A nanobody against a Pseudomonadota transcriptional regulator

The nanobody covers a mostly helical surface on a transcriptional regulator from Pseudomonadota, where two stretches of chain bring hydrophobic side chains together between an acidic edge and a basic one. Every structure here is computed, and every verdict on binding is drawn from those models, with nothing measured.

Target sequence: MTELKSLLLSMPFDERECFAAQCGTSIGYLNKAMSKKQKLGPILCVRIEKFSQGKVTRKQLRKDDWQEIWPELLTTKA

Starting nanobody: QVQLVESGGGLVQAGDSLRLSCAASGRTSDIFSMAWFRQAPGKEREFVAAIRWYGGSTYYADSVRGRFTISKDNAKNTVNLRMNSLKSEDTAIYYCAARVFFTPSYGEKESDYDYWGQGTQVTVSS

The two are predicted to dock like this:
């Protein structure tokens, strides 16, 4: 979750609320999840990766179990 | 994934008011912000105004501050630009643009915007 915190801190406050809403959540939820080390749902992880253009990845957001959720990412060669 | 259609352009006299509209369709929930840009003949396209899709914060180029107002109609997924006290230097093609993906910038650059409308002409005669 360090990567998500860095991304959000790079934004003015109104942009943080807007980014969270774009992802389908709230800045309050994201702040709470980061503070309590709660897992973000898979759809939210995908949206964060998408709208951040990969600056925060779903692997980073689900370090312990991304392999079980997105097994297709284990085979990333061209 | 986002389509934008501008309307409301036309020929007006200096000092008049005009209202532009931009209808957004497609994946509009993906929009981070909407903006108006304009391009006068022989000049580069320049930023005019922007509004955050969520929360509604607005910001303006110095050349239009106090004269132009950007607003959003949430029910219709439409962004409006009300232009008051128009001057001949406001003559341009006005473009609606949508920003979806994060960039490390304030959203005043063309490169910050991912989807564009085709433009509407505004002509201000003196």
């Amino acid at each position: 979750m360090t990567e998500l915190k860095s991304l959000l801190l790079s934004m003015p406050f109104d942009e943080r609320e807007c980014f969270a809403a774009q992802c389908g959540t709230s800045i309050g939820y994201l702040n709470k999840a980061m503070s309590k080390k709660q897992k973000l749902g898979p759809i939210l992880c995908v949206r964060i990766e998408k709208f951040s253009q990969g600056k925060v990845t779903r692997k980073q957001l689900r370090k312990d179990d991304w392999q079980e959720i997105w097994p297709e990412l284990l085979t990333t060669k061209a | 994934q986002v389509q934008l259609v501008e309307s409301g352009g036309g020929l007006v006299q200096a000092g008049d008011s005009l209202r532009l509209s931009c209808a957004a369709s497609g994946r509009t929930s993906d929009i981070f912000s909407m903006a108006w840009f304009r391009q006068a003949p022989g000049k580069e396209r320049e930023f005019v105004a922007a509004i955050r899709w969520y929360g509604g914060s607005t910001y303006y180029a110095d050349s239009v501050r106090g004269r132009f107002t950007i607003s959003k109609d949430n029910a219709k997924n439409t962004v409006n630009l009300r232009m008051n006290s128009l001057k001949s230097e406001d003559t341009a093609i006005y473009y609606c643009a949508a920003r979806v993906f994060f960039t490390p910038s304030y959203g005043e650059k063309e490169s910050d915007y991912d989807y564009w409308g085709q433009g509407t002409q505004v002509t201000v005669s003196s």

Numbering is sequential along each chain and follows no antibody scheme. Initially, the binder's CDR1 reaches from target E15 and F19 across to K50, CDR2 lies along the helix from target D14 to Q22, and CDR3 gathers around target F51. Each candidate carries swaps in the binder and is compared with the parent sequence, the best design up to that point.

Candidate 1. S29→A is a poorer predicted binder. This CDR1 serine grazes target Q22 and R47, and alanine keeps only the brush with Q22. The hydroxyl may be useful at this polar rim, though such faint contacts explain little.

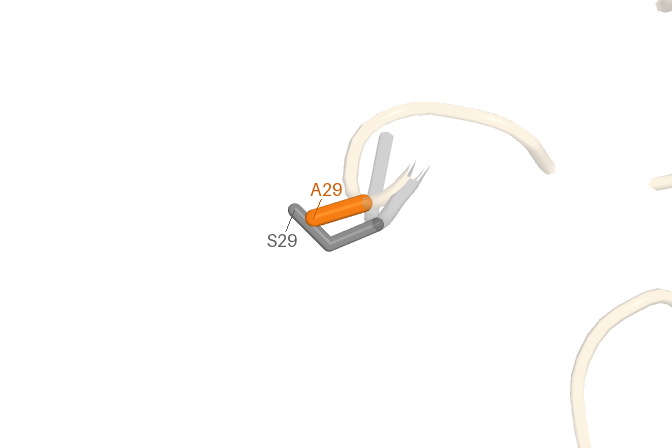
S29→A, with the old side chain gray and the new one orange; target residues, blue in close-ups, are too distant to be drawn here. The close-ups each come from a single predicted structure, whose polar contacts are dashed; a bond that most other predictions lack is treated as absent in the text.

Candidate 2. With F32→R, predicted affinity decreases sharply. The CDR1 phenylalanine rests against target E15, C18, F19 and Q22, whereas the arginine variant cannot be placed reliably. Despite the nearby glutamate, this helix face seems to suit a flat ring better than a flexible, charged chain.

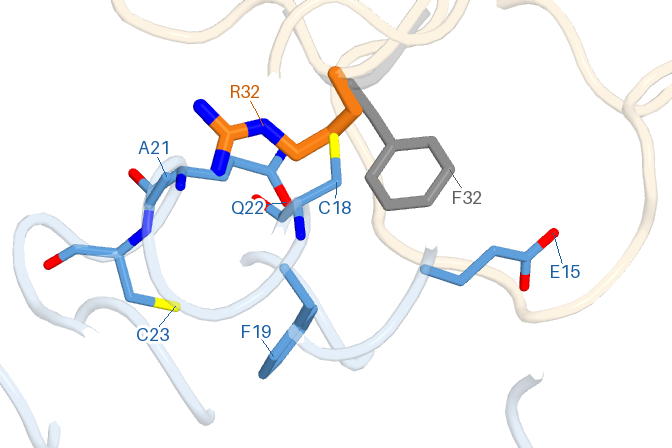
F32→R laid onto the parent's pose, with target E15, C18, F19, A21, Q22 and C23.

Candidate 3. D30→F/Y54→K/S57→V makes a far poorer predicted binder. In the parent sequence, binder D30 forms salt bridges to target R47 and K50, binder Y54 covers target C18, A21 and Q22, and binder S57 skims target D14. The variant has no dependable bound arrangement. Losing the charge pairs or the CDR2 ring could each be costly, but their effects cannot be separated.

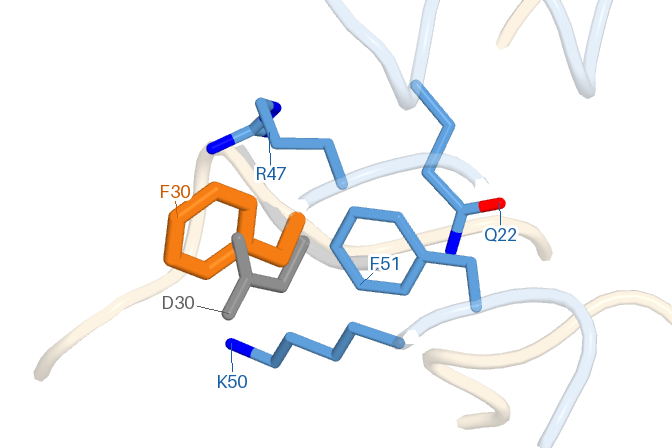
D30→F laid onto the parent's pose, with target Q22, R47, K50 and F51.

Candidate 4. V100→T causes the modelled interface to deteriorate severely. This CDR3 valine leans on target F51 and makes a backbone hydrogen bond to target Q22; with threonine, the docking becomes uncertain. The two side chains have nearly the same shape, so the likely problem is a hydroxyl replacing a methyl beside an aromatic ring.

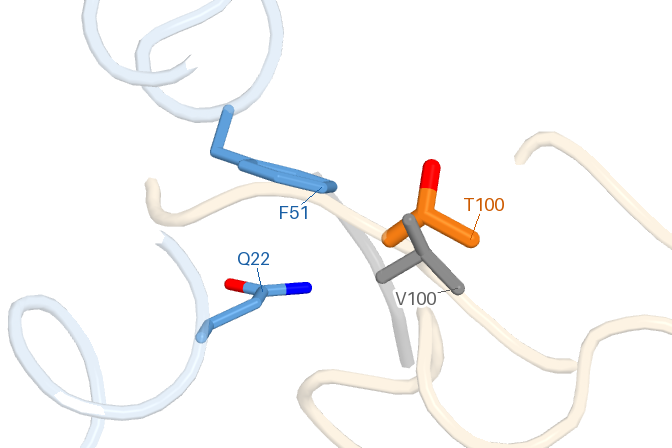
V100→T beside target Q22 and F51.

Candidate 5. For T103→D, predicted affinity decreases greatly. The CDR3 threonine only just reaches target Q53, yet aspartate leaves the complex without a trustworthy model. That slight contact does not explain the loss, although a new charge might unsettle the loop.

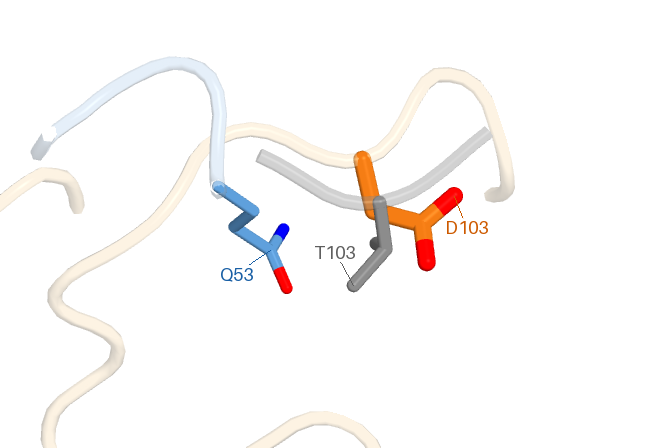
T103→D near target Q53.

Candidate 6. I31→W/V100→W/F101→Y is a much poorer predicted binder. Beforehand, binder I31 in CDR1 brushes target Q22, binder V100 meets target F51, and binder F101 lies across target K50, F51 and Q53. Afterwards no convincing pose emerges. Two tryptophans may crowd the site, but no swap is tested alone.

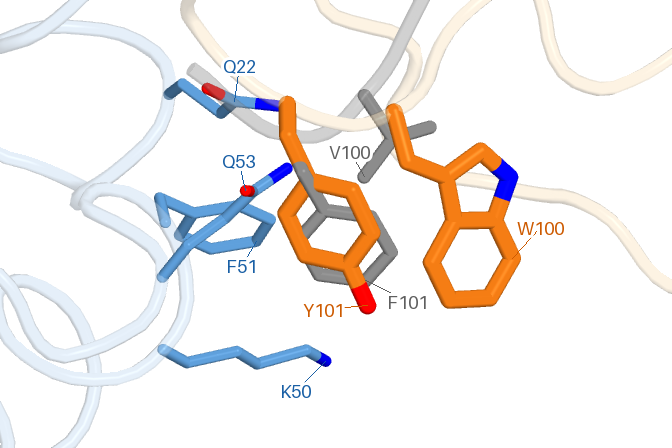
F101→Y and V100→W with target Q22, K50, F51 and Q53.

Candidate 7. With F101→Y/F102→V/T103→I, the modelled interface improves, and this becomes the parent sequence. In CDR3, Y101 keeps the ring contacts with target K50, F51 and Q53. Binder V102 retains target M11 and the backbone-to-backbone hydrogen bond with target F51; it gives up target L7, K55 and a hydrogen bond to Q53, and gains target F19. Binder I103 makes no lasting contact, while binder R52 loses its salt bridge to target D14 and its packing against E15. A compact valine may fit well beside target M11 and F19, but the gain belongs to the three swaps together.

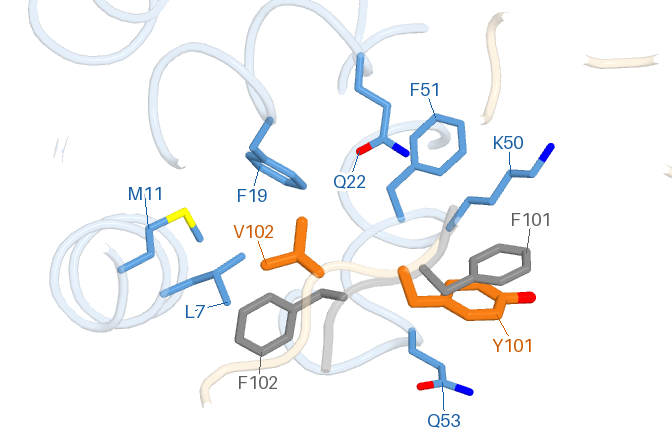
F102→V and F101→Y with target L7, M11, F19, Q22, K50, F51 and Q53.

Candidate 8. M34→V gives a better predicted binder and is carried forward. Neither side chain at this CDR1 position touches the target consistently, so contacts offer no explanation. The position usually points into the nanobody's core, where valine might alter how the loops are supported.

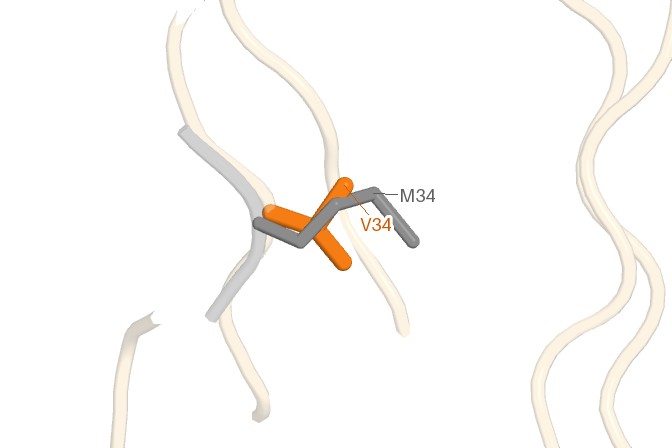
M34→V, with no target residue near enough to be drawn.

Candidate 9. After Y101→Q, the modelled interface deteriorates drastically. In the current parent sequence the tyrosine lies against target F51 and Q53, and with glutamine the binder's placement is unresolved. A flexible amide probably cannot replace the broad aromatic surface offered to target F51.

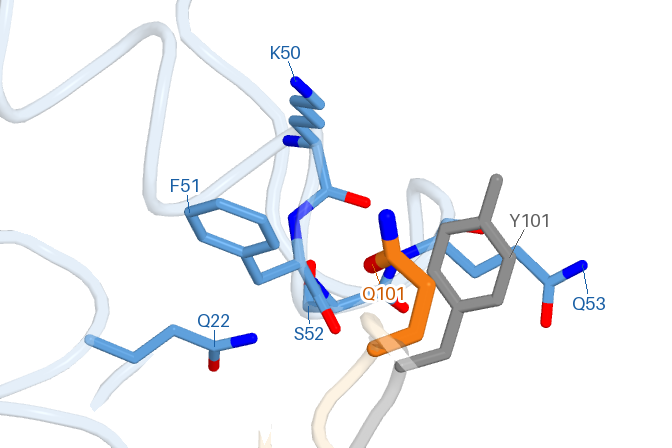
Y101→Q laid onto the parent's pose, with target Q22, K50, F51, S52 and Q53.

Candidate 10. F32→Y decreases predicted affinity. The ring still sits on target C18, F19 and Q22, but its packing against target E15 gives way to a hydrogen bond. Binder Y59 also gains a hydrogen bond to that glutamate, while binder Y54 loses target C18. The new bonds may not repay the cost of stripping water from polar groups and disturbing neighbouring packing.

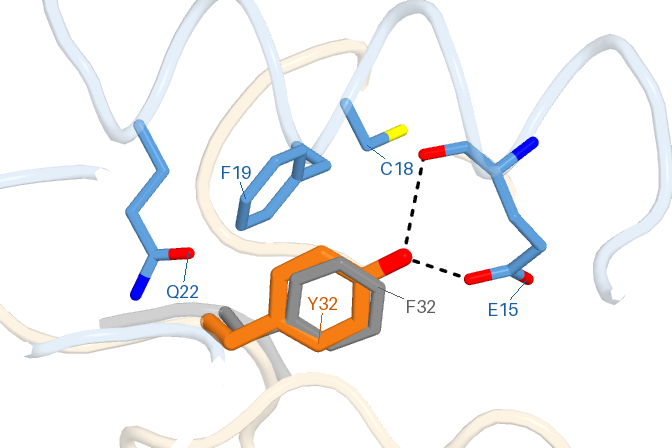
F32→Y among target E15, C18, F19 and Q22.

Candidate 11. V102→F, which restores the starting residue, is a far poorer predicted binder. Phenylalanine keeps target M11 but trades target F19 for E15, and the backbone hydrogen bond with target F51 disappears. Binder P104 also leaves target K55. Phenylalanine does make that backbone bond in the starting design, so the trouble probably lies in fitting its bulk into the altered surroundings.

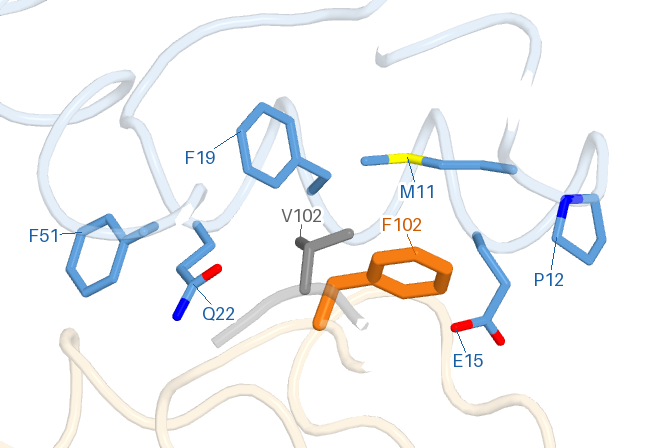
V102→F with target M11, P12, E15, F19, Q22 and F51.

Candidate 12. Under R52→S/Y101→I/V102→F, predicted affinity decreases steeply. The swaps remove the CDR2 arginine that pairs with target E15, the ring against target F51 and Q53, and the valine beside target M11 and F19. No reliable complex results. V102→F is very damaging alone and may suffice, which leaves the share of the other two unknown.

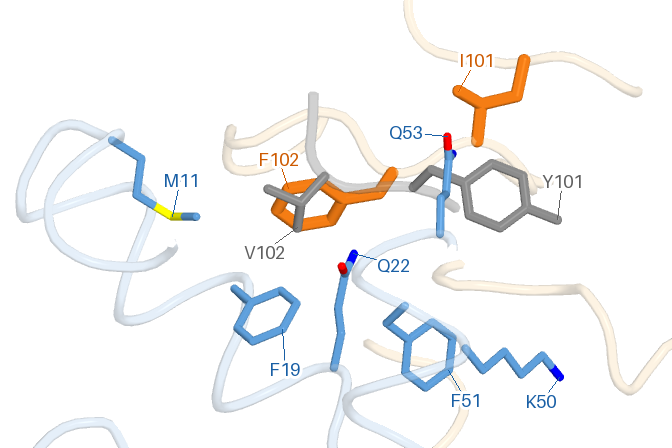
V102→F and Y101→I with target M11, F19, Q22, K50, F51 and Q53.

Candidate 13. Y59→W yields a poorer predicted binder. The CDR2 tyrosine hydrogen-bonds to target D14, whereas tryptophan finds no stable partner, and binder S57 loses its own bond to that aspartate. Binder R52 and R99 gain contacts with target E15, as does binder Y106 with target P12, but these apparently fail to make up for releasing D14.

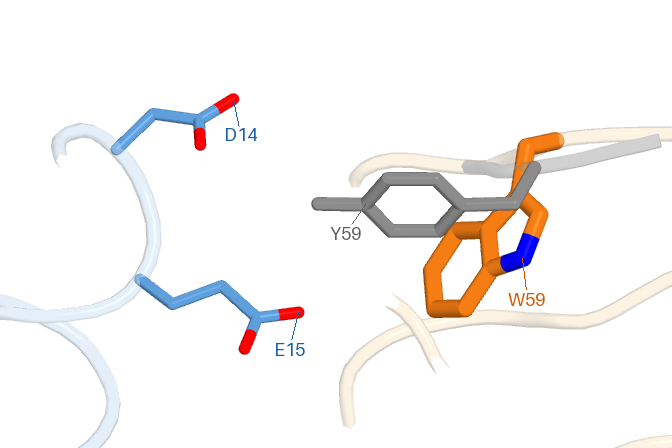
Y59→W near target D14 and E15.

Candidate 14. With Y101→L, the modelled interface deteriorates greatly. Leucine still touches target F51 and Q53, and the only contact lost is between binder R52 and target C18, which hardly accounts for so large a drop. Taken with the glutamine result, it suggests that this position needs a ring's shape as well as hydrophobicity.

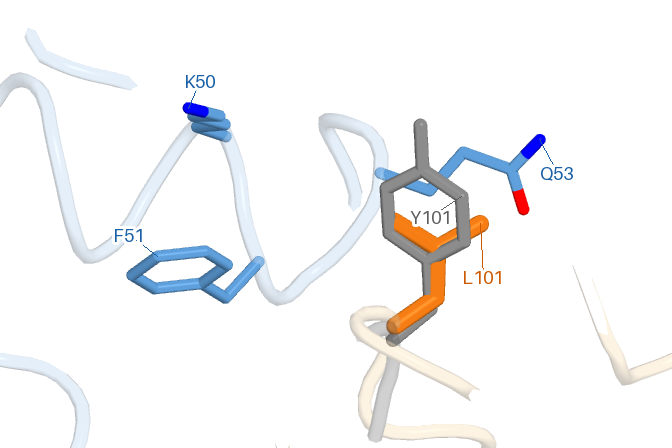
Y101→L beside target K50, F51 and Q53.

Candidate 15. R27→W brings a decrease in predicted affinity. It removes a CDR1 positive charge close to target K50, which might seem helpful, but tryptophan makes no persistent contact. Elsewhere, binder Y59 gains a hydrogen bond to target E15, and binder I103 replaces P104 against target K55. These shifts give no clear reason for the decline.

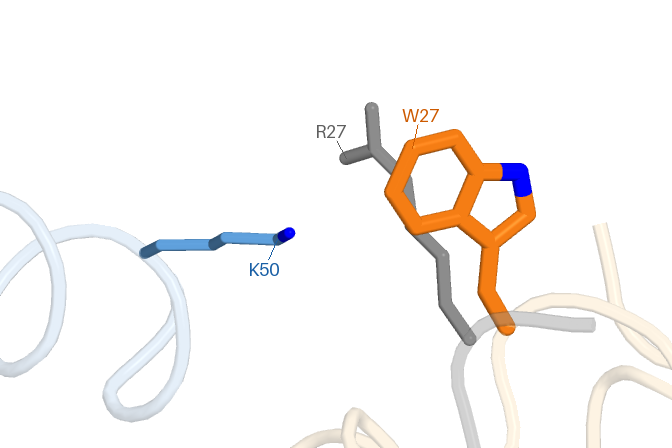
R27→W near target K50.

Candidate 16. With R52→L, predicted affinity increases, and the swap joins the parent sequence. The CDR2 arginine forms a salt bridge with target E15 and touches C18; leucine settles against target D14, E15 and C18. An exposed salt bridge often yields little net energy, and covering the cysteine and the carbon stems of the two acids may be worth more.

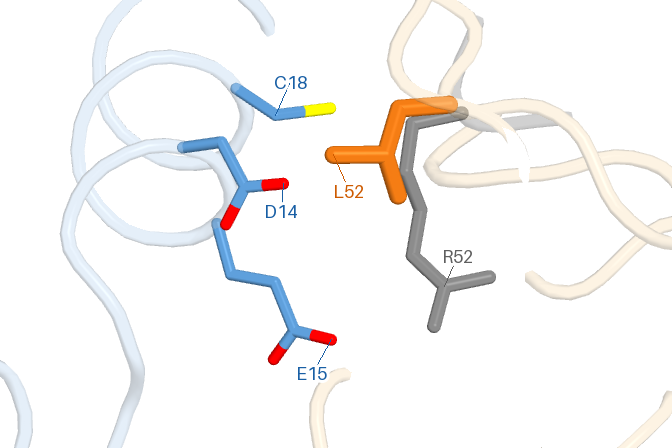
R52→L with target D14, E15 and C18.

Candidate 17. Y54→N is a poorer predicted binder. The CDR2 tyrosine spans target C18, A21 and Q22, while asparagine reaches only the first two. The shorter, more polar side chain probably covers too little of the helix.

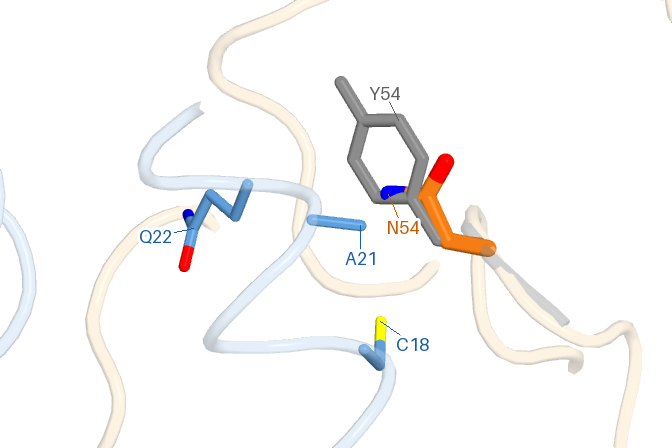
Y54→N with target C18, A21 and Q22.

The best design is candidate 16, which carries M34→V/R52→L/F101→Y/F102→V/T103→I. It is a far better predicted binder than the starting nanobody, and its interface is modelled with confidence.

Final sequence: QVQLVESGGGLVQAGDSLRLSCAASGRTSDIFSVAWFRQAPGKEREFVAAILWYGGSTYYADSVRGRFTISKDNAKNTVNLRMNSLKSEDTAIYYCAARVYVIPSYGEKESDYDYWGQGTQVTVSS

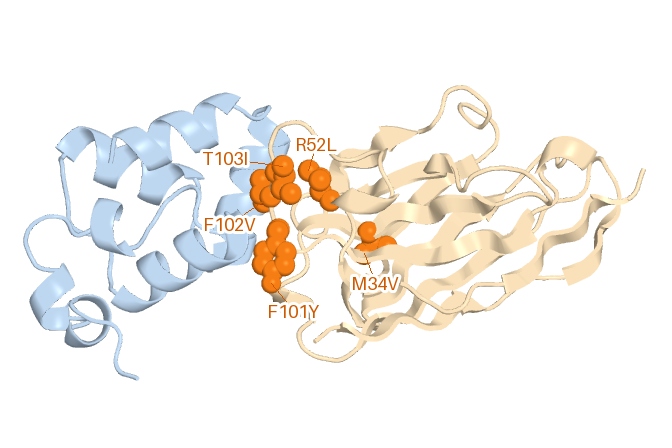
The whole final complex, with the target pale blue, the binder pale orange and the side chains that differ from the start as orange spheres.

The predictions favor a binder with closely fitted nonpolar side chains at the centre and polar partners at the edges. Along the target helix bearing C18, that means phenylalanine at binder position 32, leucine at 52 and tyrosine at 54. Around target F51, it means valine at binder 100, an aromatic ring at 101 and, in the final loop, a compact valine at 102 that preserves the backbone hydrogen bond. At the edges, binder D30 pairs with target K50, and binder S57 and Y59 hydrogen-bond to target D14. Valine is also favored at binder 34, presumably indirectly.

The models disfavor added polarity at binder 32 and 100, loss of the ring at 54 or 101, a return to phenylalanine at 102, aspartate at 103, alanine at 29 and tryptophan at 27 or 59. On this surface, an extra hydrogen bond or salt bridge is no assurance of higher predicted affinity, especially when it displaces existing contacts.